The nanobody covers a surface of Clostridium MinC, a septum formation inhibitor, made mostly of strands, with loops alongside. Aromatic and aliphatic side chains lie there among polar and charged ones. All structures and outcomes here are a model's predictions, plausible but untested by experiment.

Target: MRRTVRSGQIINYPGNIVIIGDVNAGSEIYADGNIIVLGALKGYAHAGFGGNSKAIVAAFYLQPEILQIANVMTRSPEGSDKPQYPEVARVKGGTIIVEPYLPNKFI

Starting nanobody: QVQLQESGGGLVQPGGSLRLSCAASGSTSGIHLMGWYRQAPGKQRELVAAIRINGGALYADSVKGRFTISRDNAKNTVYLQMNSLKPEDTAVYYCTANDFSELKQYWGQGTQVTVSS

A model of the two together, with the target as the first chain:
Amino acid sequence: MRRTVRSGQIINYPGNIVIIGDVNAGSEIYADGNIIVLGALKGYAHAGFGGNSKAIVAAFYLQPEILQIANVMTRSPEGSDKPQYPEVARVKGGTIIVEPYLPNKFI
Amino acid sequence: QVQLQESGGGLVQPGGSLRLSCAASGSTSGIHLMGWYRQAPGKQRELVAAIRINGGALYADSVKGRFTISRDNAKNTVYLQMNSLKPEDTAVYYCTANDFSELKQYWGQGTQVTVSS
Repeated sequence: MRRTVRSGQIINYPGNIVIIGDVNAGSEIYADGNIIVLGALKGYAHAGFGGNSKAIVAAFYLQPEILQIANVMTRSPEGSDKPQYPEVARVKGGTIIVEPYLPNKFI
Repeated sequence: QVQLQESGGGLVQPGGSLRLSCAASGSTSGIHLMGWYRQAPGKQRELVAAIRINGGALYADSVKGRFTISRDNAKNTVYLQMNSLKPEDTAVYYCTANDFSELKQYWGQGTQVTVSS
């Protein structure tokens, strides 16, 4: 599914969402399942909003204002470098961890 | 540090209306988003509606046009007006508050809504 999300827009979908394009700062994405952005994710993203802690958030450039998976929130560190690889965020041990997506790795 | 107090649940006939209230107290200055989830027996918890501090609202498709969420920022209170209620709306309704400064989501204890003839 192809979508571009502009500042001030809110997307809410009761499933998994794939966005082909950017999610700009000031925008918000809510999904019951996974959120995959083939582009830059700079806004607020909430995957697994029904409590599914196995949901993931992935983007070519994962730079969210605030990222939430199920009940767990995190904020991008101030001054962090632009990502060099696509990244995947998931809950592990009660916190959100962000890992580079590497070729030949199954998610 | 945030306490959520829900009220307004109860028993109502199909086609009826209820209004839920949720007041936030404690360290509330960081609360950006408040909303309602519900959980029916044997089902997963689902988002019903949420409202941002600036008034922007979102709704689940199943309640769009029937439910209205509103917010009184002075009282740190969110309301859910539920009209045209159906038996499938029967659930425990939970208030939530997302504090973007503390990076925490708070939950109320829930209020029962029952729609039956």

Numbering runs sequentially along each chain, not by an antibody scheme. At the start, the binder's CDR1 and CDR2 cover target I10, N12, E28 and Y30. Framework residues Y37 and L47 meet the target's loop residue F49, while CDR3 lies across target Y44, I66, Q68 and M73 to R75. Every mutation is in the binder, and each variant is compared with its parent, the best design so far.

## Variant 1

D99G with L103F is predicted to weaken binding greatly. In the parent's CDR3, L103 nestles against target I66, M73, T74 and R75, while D99 only grazes M73. The variant has no reliable pose. Phenylalanine may fit the leucine's site badly, or glycine may loosen the loop.

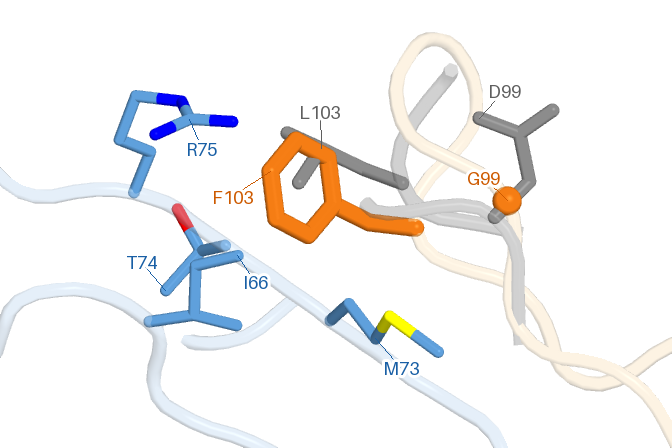
L103F and D99G laid onto the parent's pose near target I66, M73, T74 and R75, with old side chains gray, new ones orange and target residues blue. Only one of the repeated predictions is pictured each time, with dashes for its possible hydrogen bonds; the discussion ignores those that don't recur across predictions.

## Variant 2

L58V with D99L gives a poorer predicted binder. In CDR2, L58 spans target I10, N12 and Y30, which the shorter valine may struggle to reach. The model cannot place this variant with confidence, and the change at 99 could equally be responsible.

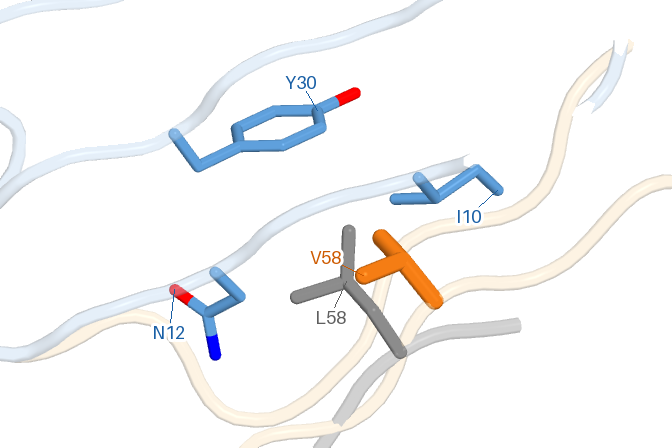
L58V beside target I10, N12 and Y30.

## Variant 3

Together, R52M, Y59W and D99L make a much poorer predicted binder. The parent's R52 lies along target I10 and forms a salt bridge with E28, and the backbone of its Y59 hydrogen-bonds to target N12. Methionine offers the glutamate no good polar partner, a possible cost, though no dependable pose emerges to confirm it.

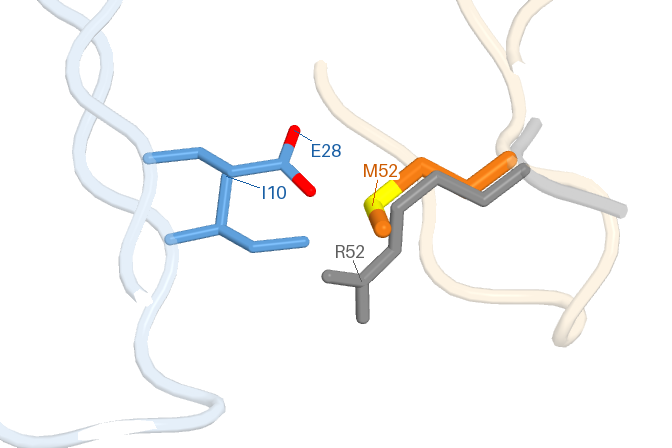
R52M beside target I10 and E28.

## Variant 4

R52W with D99V is also predicted to weaken binding sharply. A bulky, mostly nonpolar ring replaces the arginine next to target E28, and the pose becomes uncertain. This may again reflect a poor match to the acid, but binder D99 is lost here too.

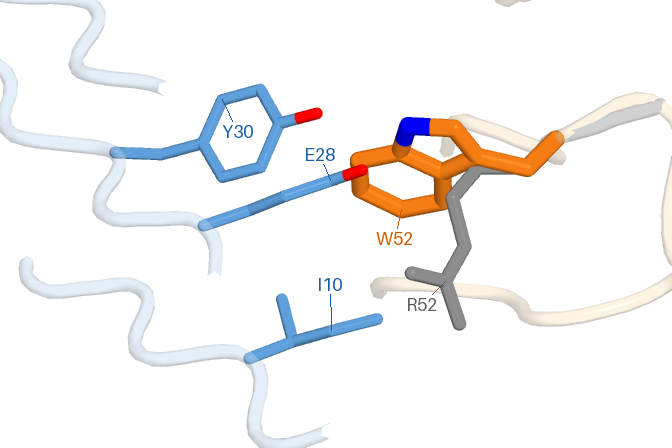
R52W laid onto the parent's pose near target I10, E28 and Y30.

## Variant 5

L33P alone yields a poorer predicted binder. The CDR1 leucine rests against target Y30, whereas the proline variant finds no convincing placement. Proline restricts the backbone and lacks an amide hydrogen, so it may distort the base of the loop.

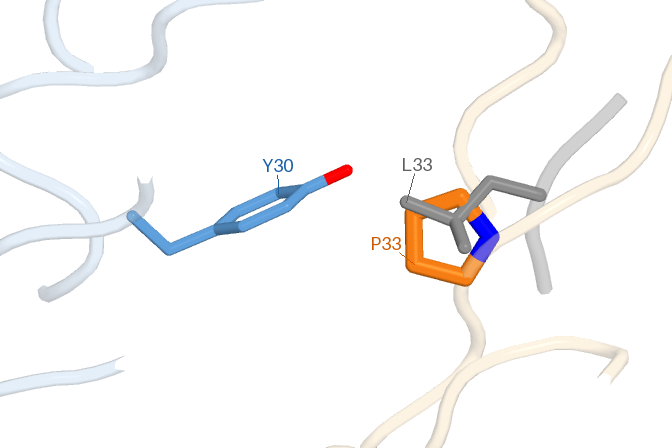
L33P beside target Y30.

## Variant 6

The pair N98E and D99L is predicted to weaken binding. In the parent, N98 hydrogen-bonds to target Q68 and touches M73. Glutamate's extra length might spoil that fit, but the variant's pose is unresolved. Every variant lacking binder D99 has fared worse, hinting at a role in shaping CDR3, although none changes it alone.

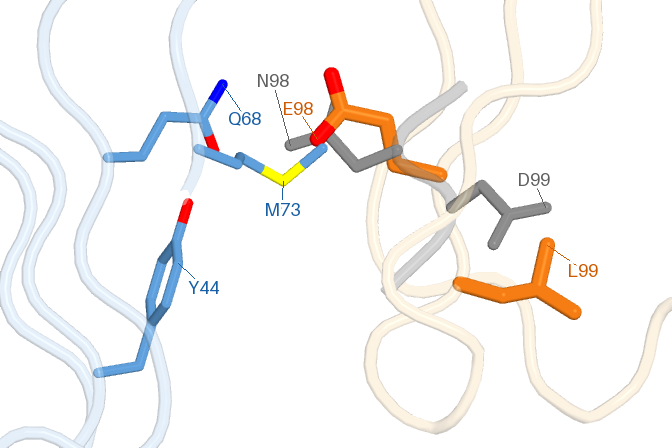
N98E and D99L near target Y44, Q68 and M73.

## Variant 7

With Y59N and L103N, the nanobody is a poorer predicted binder. Its Y59 binds target N12 through the backbone, which asparagine could in principle preserve. Position 103, however, now brings a polar amide to the greasy target residues I66 and M73. That mismatch is plausible, but there is no trustworthy pose to check it against.

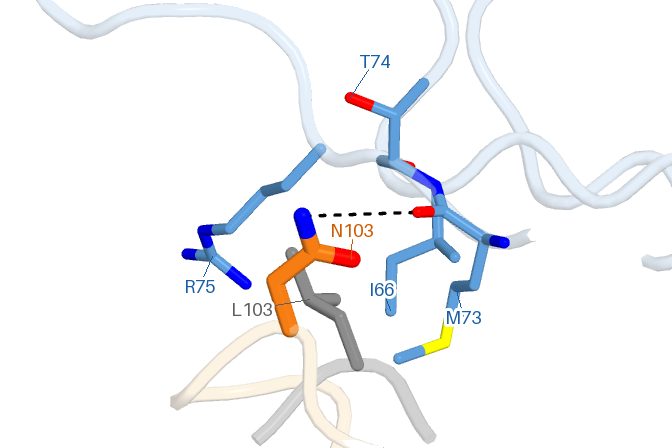
L103N beside target I66, M73, T74 and R75.

## Variant 8

R52N with I53K is predicted to strengthen binding, and this variant becomes the parent. Binder N52 hydrogen-bonds to target E28, replacing arginine's salt bridge and its contact with I10. Neither isoleucine nor lysine at 53 touches the target consistently. A compact polar group may suit E28, and lysine may preserve useful positive charge nearby, but their contributions cannot be separated.

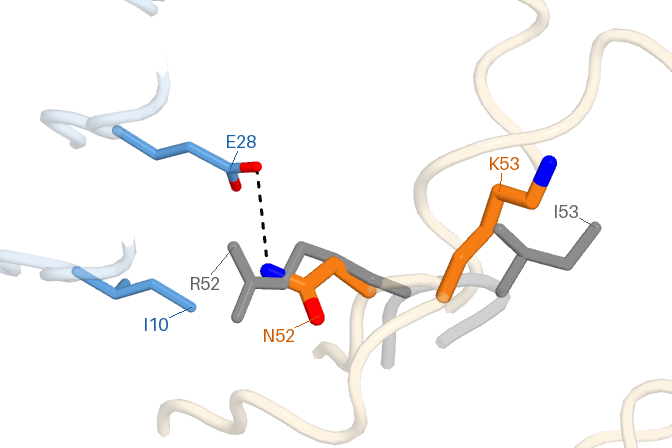
R52N and I53K near target I10 and E28.

## Variant 9

Q105S produces a poorer predicted binder. The CDR3 glutamine hydrogen-bonds to target Q68, while serine merely brushes Q68 and M73. It is probably too short to bridge the gap.

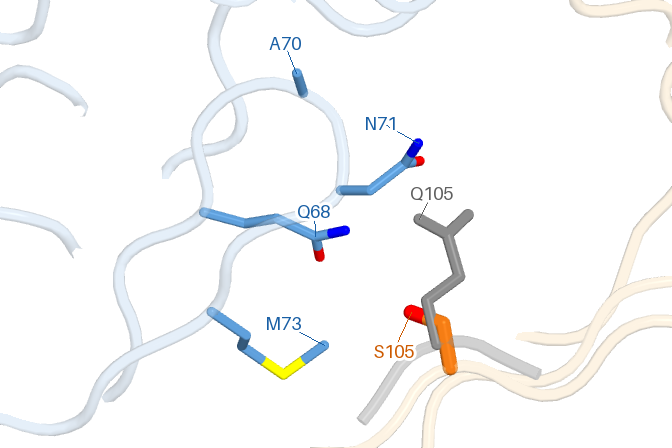
Q105S near target Q68, A70, N71 and M73.

## Variant 10

L33N makes a better predicted binder and is carried forward. Where leucine leaned on target Y30, asparagine forms a hydrogen bond with it. Elsewhere, binder L103 loses contact with target I66, and binder Q105 loses its bond to Q68. The net gain suggests that this spot rewards a polar partner for the tyrosine.

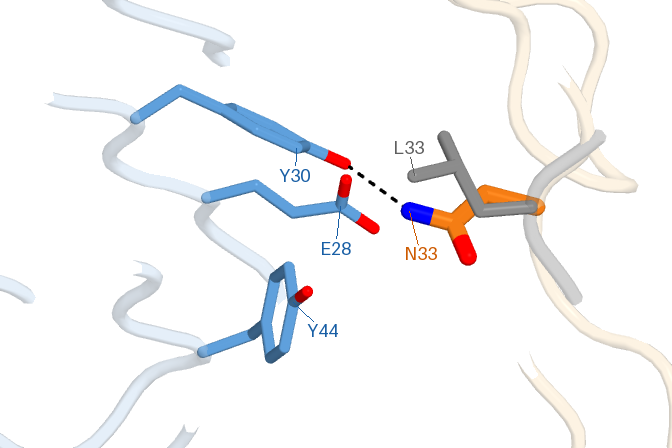
L33N near target E28, Y30 and Y44.

## Variant 11

Combining H32N, N33P and N52R is predicted to weaken binding severely. In the parent, H32 and N52 hydrogen-bond to target E28, and N33 to Y30. All these positions change at once, and no credible pose remains. Proline at 33 is a suspect, given its earlier showing alone.

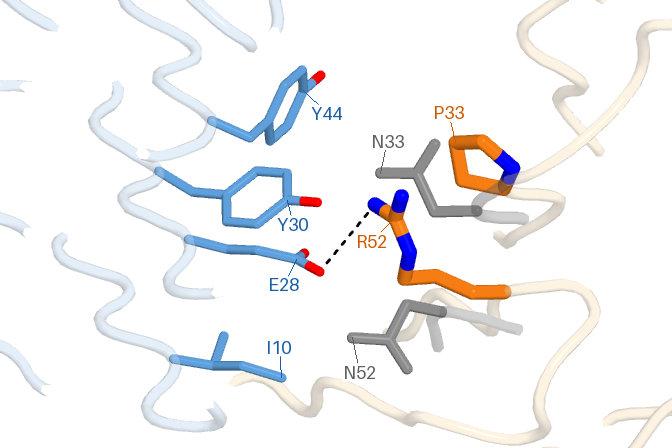
N52R and N33P near target I10, E28, Y30 and Y44.

## Variant 12

H32Y with N54H gives a better predicted binder, the new parent. Binder Y32 keeps histidine's hydrogen bond to target E28 and also presses against that residue. Position 54 makes no lasting contact before or after. The larger ring at 32 is the visible explanation, though an indirect effect of H54 remains possible.

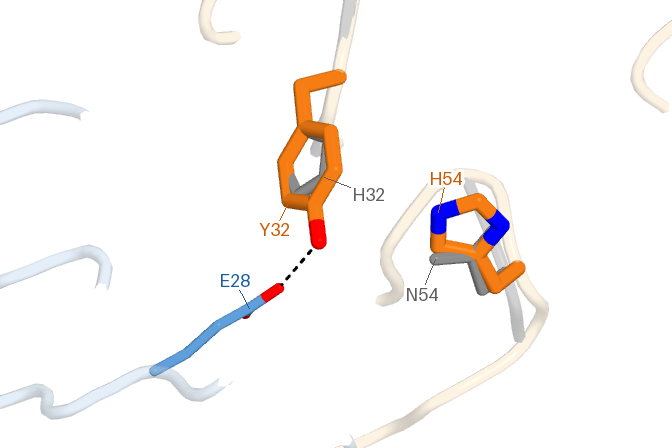
H32Y and N54H near target E28.

## Variant 13

L58R with F100T is a far poorer predicted binder, and the pose moves. Position 58 leaves target I10, N12 and Y30 for D32, F49 and G50, forming a salt bridge with D32. Binder T100 keeps the contact with target I66 and the backbone bond to R75, but lacks phenylalanine's reach to Y44 and M73.

Binder Y32 and N33 abandon target E28 and Y30 for Y44 and H46, and binder L47 meets G50. The new contacts, salt bridge included, apparently do not repay the losses.

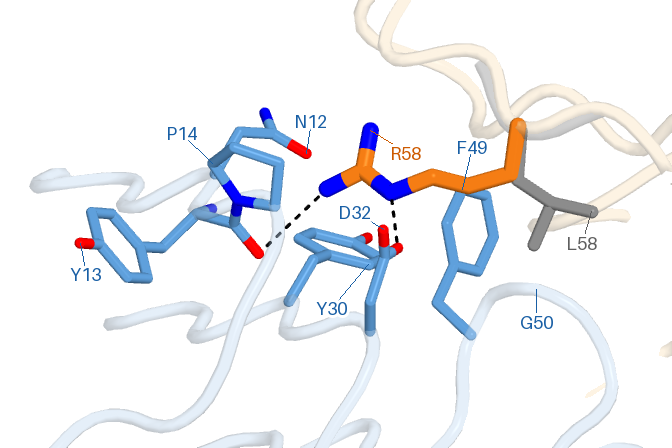
L58R, with the parent laid onto the new pose, near target N12, Y30, D32, F49 and G50.

## Variant 14

Q105H is predicted to weaken binding. In the current parent, Q105 again hydrogen-bonds to target Q68. Histidine keeps that bond and adds contact with N71, so the contacts do not explain the decline.

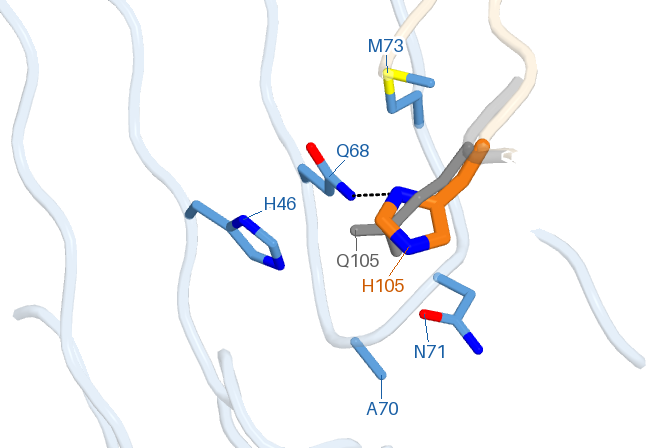
Q105H near target H46, Q68, N71 and M73.

## Variant 15

G56Y alone makes a much poorer predicted binder. The CDR2 glycine scarcely reaches target I10, whereas tyrosine lies against N12 and F49 in a shifted pose. Binder N33 gains a hydrogen bond to target H46, binder Y37 gains one to N71, and binder L47 meets G50. CDR1 loses its hold on target E28 and Y30. The ring seems to favor a placement that the rest of this sequence fits poorly.

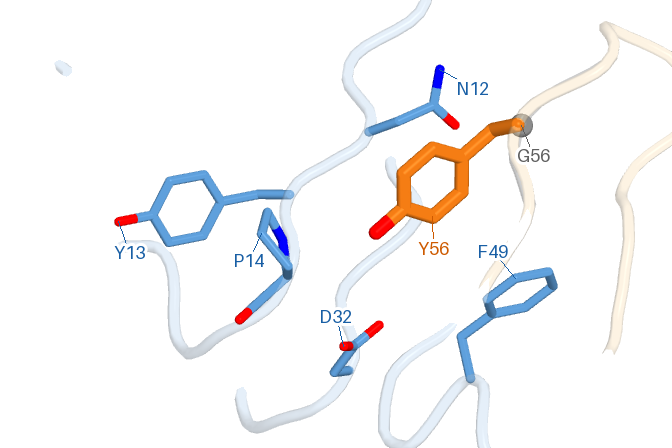
G56Y, with the parent laid onto the new pose, near target N12, P14, D32 and F49.

## Variant 16

G56Y, N98D and F100T together are predicted to strengthen binding, and all are kept. The pose shifts, with binder Y56 against target N12 and F49 and now hydrogen-bonded to D32. Binder D98 retains the bond to target Q68 and the contact with M73, but drops asparagine's bond to Y44. T100 gives up target Y44 and M73 while holding I66 and the backbone bond to R75.

CDR1 again leaves target E28 and Y30. Its Y32 settles against Y44, and its N33 hydrogen-bonds to Y44 and H46. The smaller residue at 100 may free Y44 for CDR1, complementing the placement favored by Y56. G56Y and F100T each appeared in a losing variant, and N98D is never tried alone, so the credit belongs to the combination.

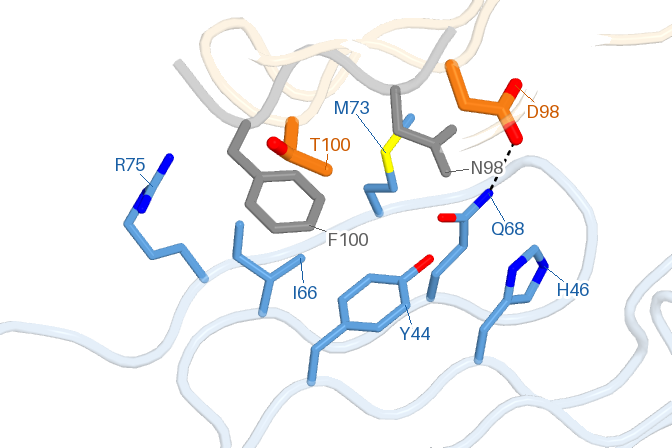
F100T and N98D near target Y44, H46, I66, Q68, M73 and R75.

## Variant 17

Q105H on this parent leaves predicted binding about the same and is not kept. Glutamine now touches and hydrogen-bonds to target N71. Histidine keeps only the contact, while binder Y37 gains a bond to N71, perhaps compensating.

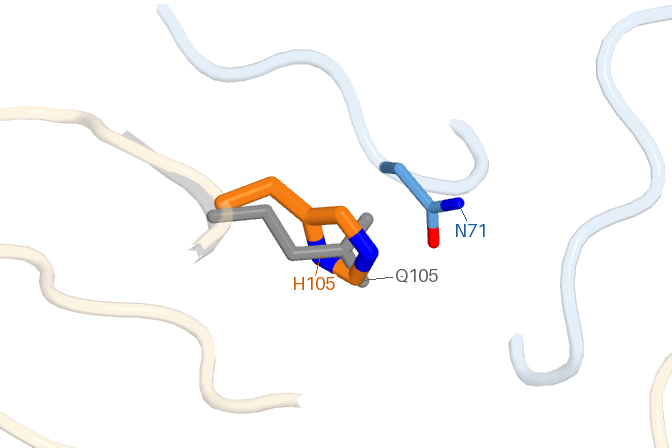
Q105H beside target N71.

## The resulting design

Variant 16 is the best overall, a far better predicted binder than the start, with a confidently modelled interface. It carries H32Y, L33N, R52N, I53K, N54H, G56Y, N98D and F100T.

Final nanobody: QVQLQESGGGLVQPGGSLRLSCAASGSTSGIYNMGWYRQAPGKQRELVAAINKHGYALYADSVKGRFTISRDNAKNTVYLQMNSLKPEDTAVYYCTADDTSELKQYWGQGTQVTVSS

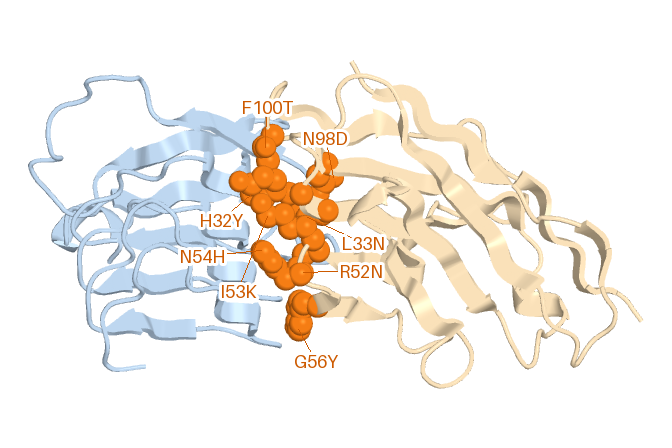
The final complex, with the target pale blue, the binder pale orange and side chains that differ from the start as orange spheres.

The predictions favor a CDR2 that pairs polar groups with the target's acids and covers its aromatics. Binder K53 and H54, both out of steady contact when introduced, now engage target E28 through a salt bridge and a hydrogen bond, and H54 also covers I10 and Y30. Binder N52 bonds to target N12, and Y56 to D32. Target F49 is surrounded by binder N33, A50, N52, Y56 and L58.

In CDR1, they favor tyrosine at 32 against target Y44 and a small amide at 33 bonding to Y44, H46 and Q68. In CDR3, the preferred set is aspartate at 98 for target Q68, threonine at 100 by I66 and R75, leucine at 103 over I66, M73 and T74, and glutamine at 105 for N71.

The modelled results argue against proline at 33, serine at 105, and tyrosine at 56 without the accompanying CDR3 changes. More tentatively, since these changes never came alone, they discourage large nonpolar residues at 52 and replacing binder L58, Y59, D99 or L103.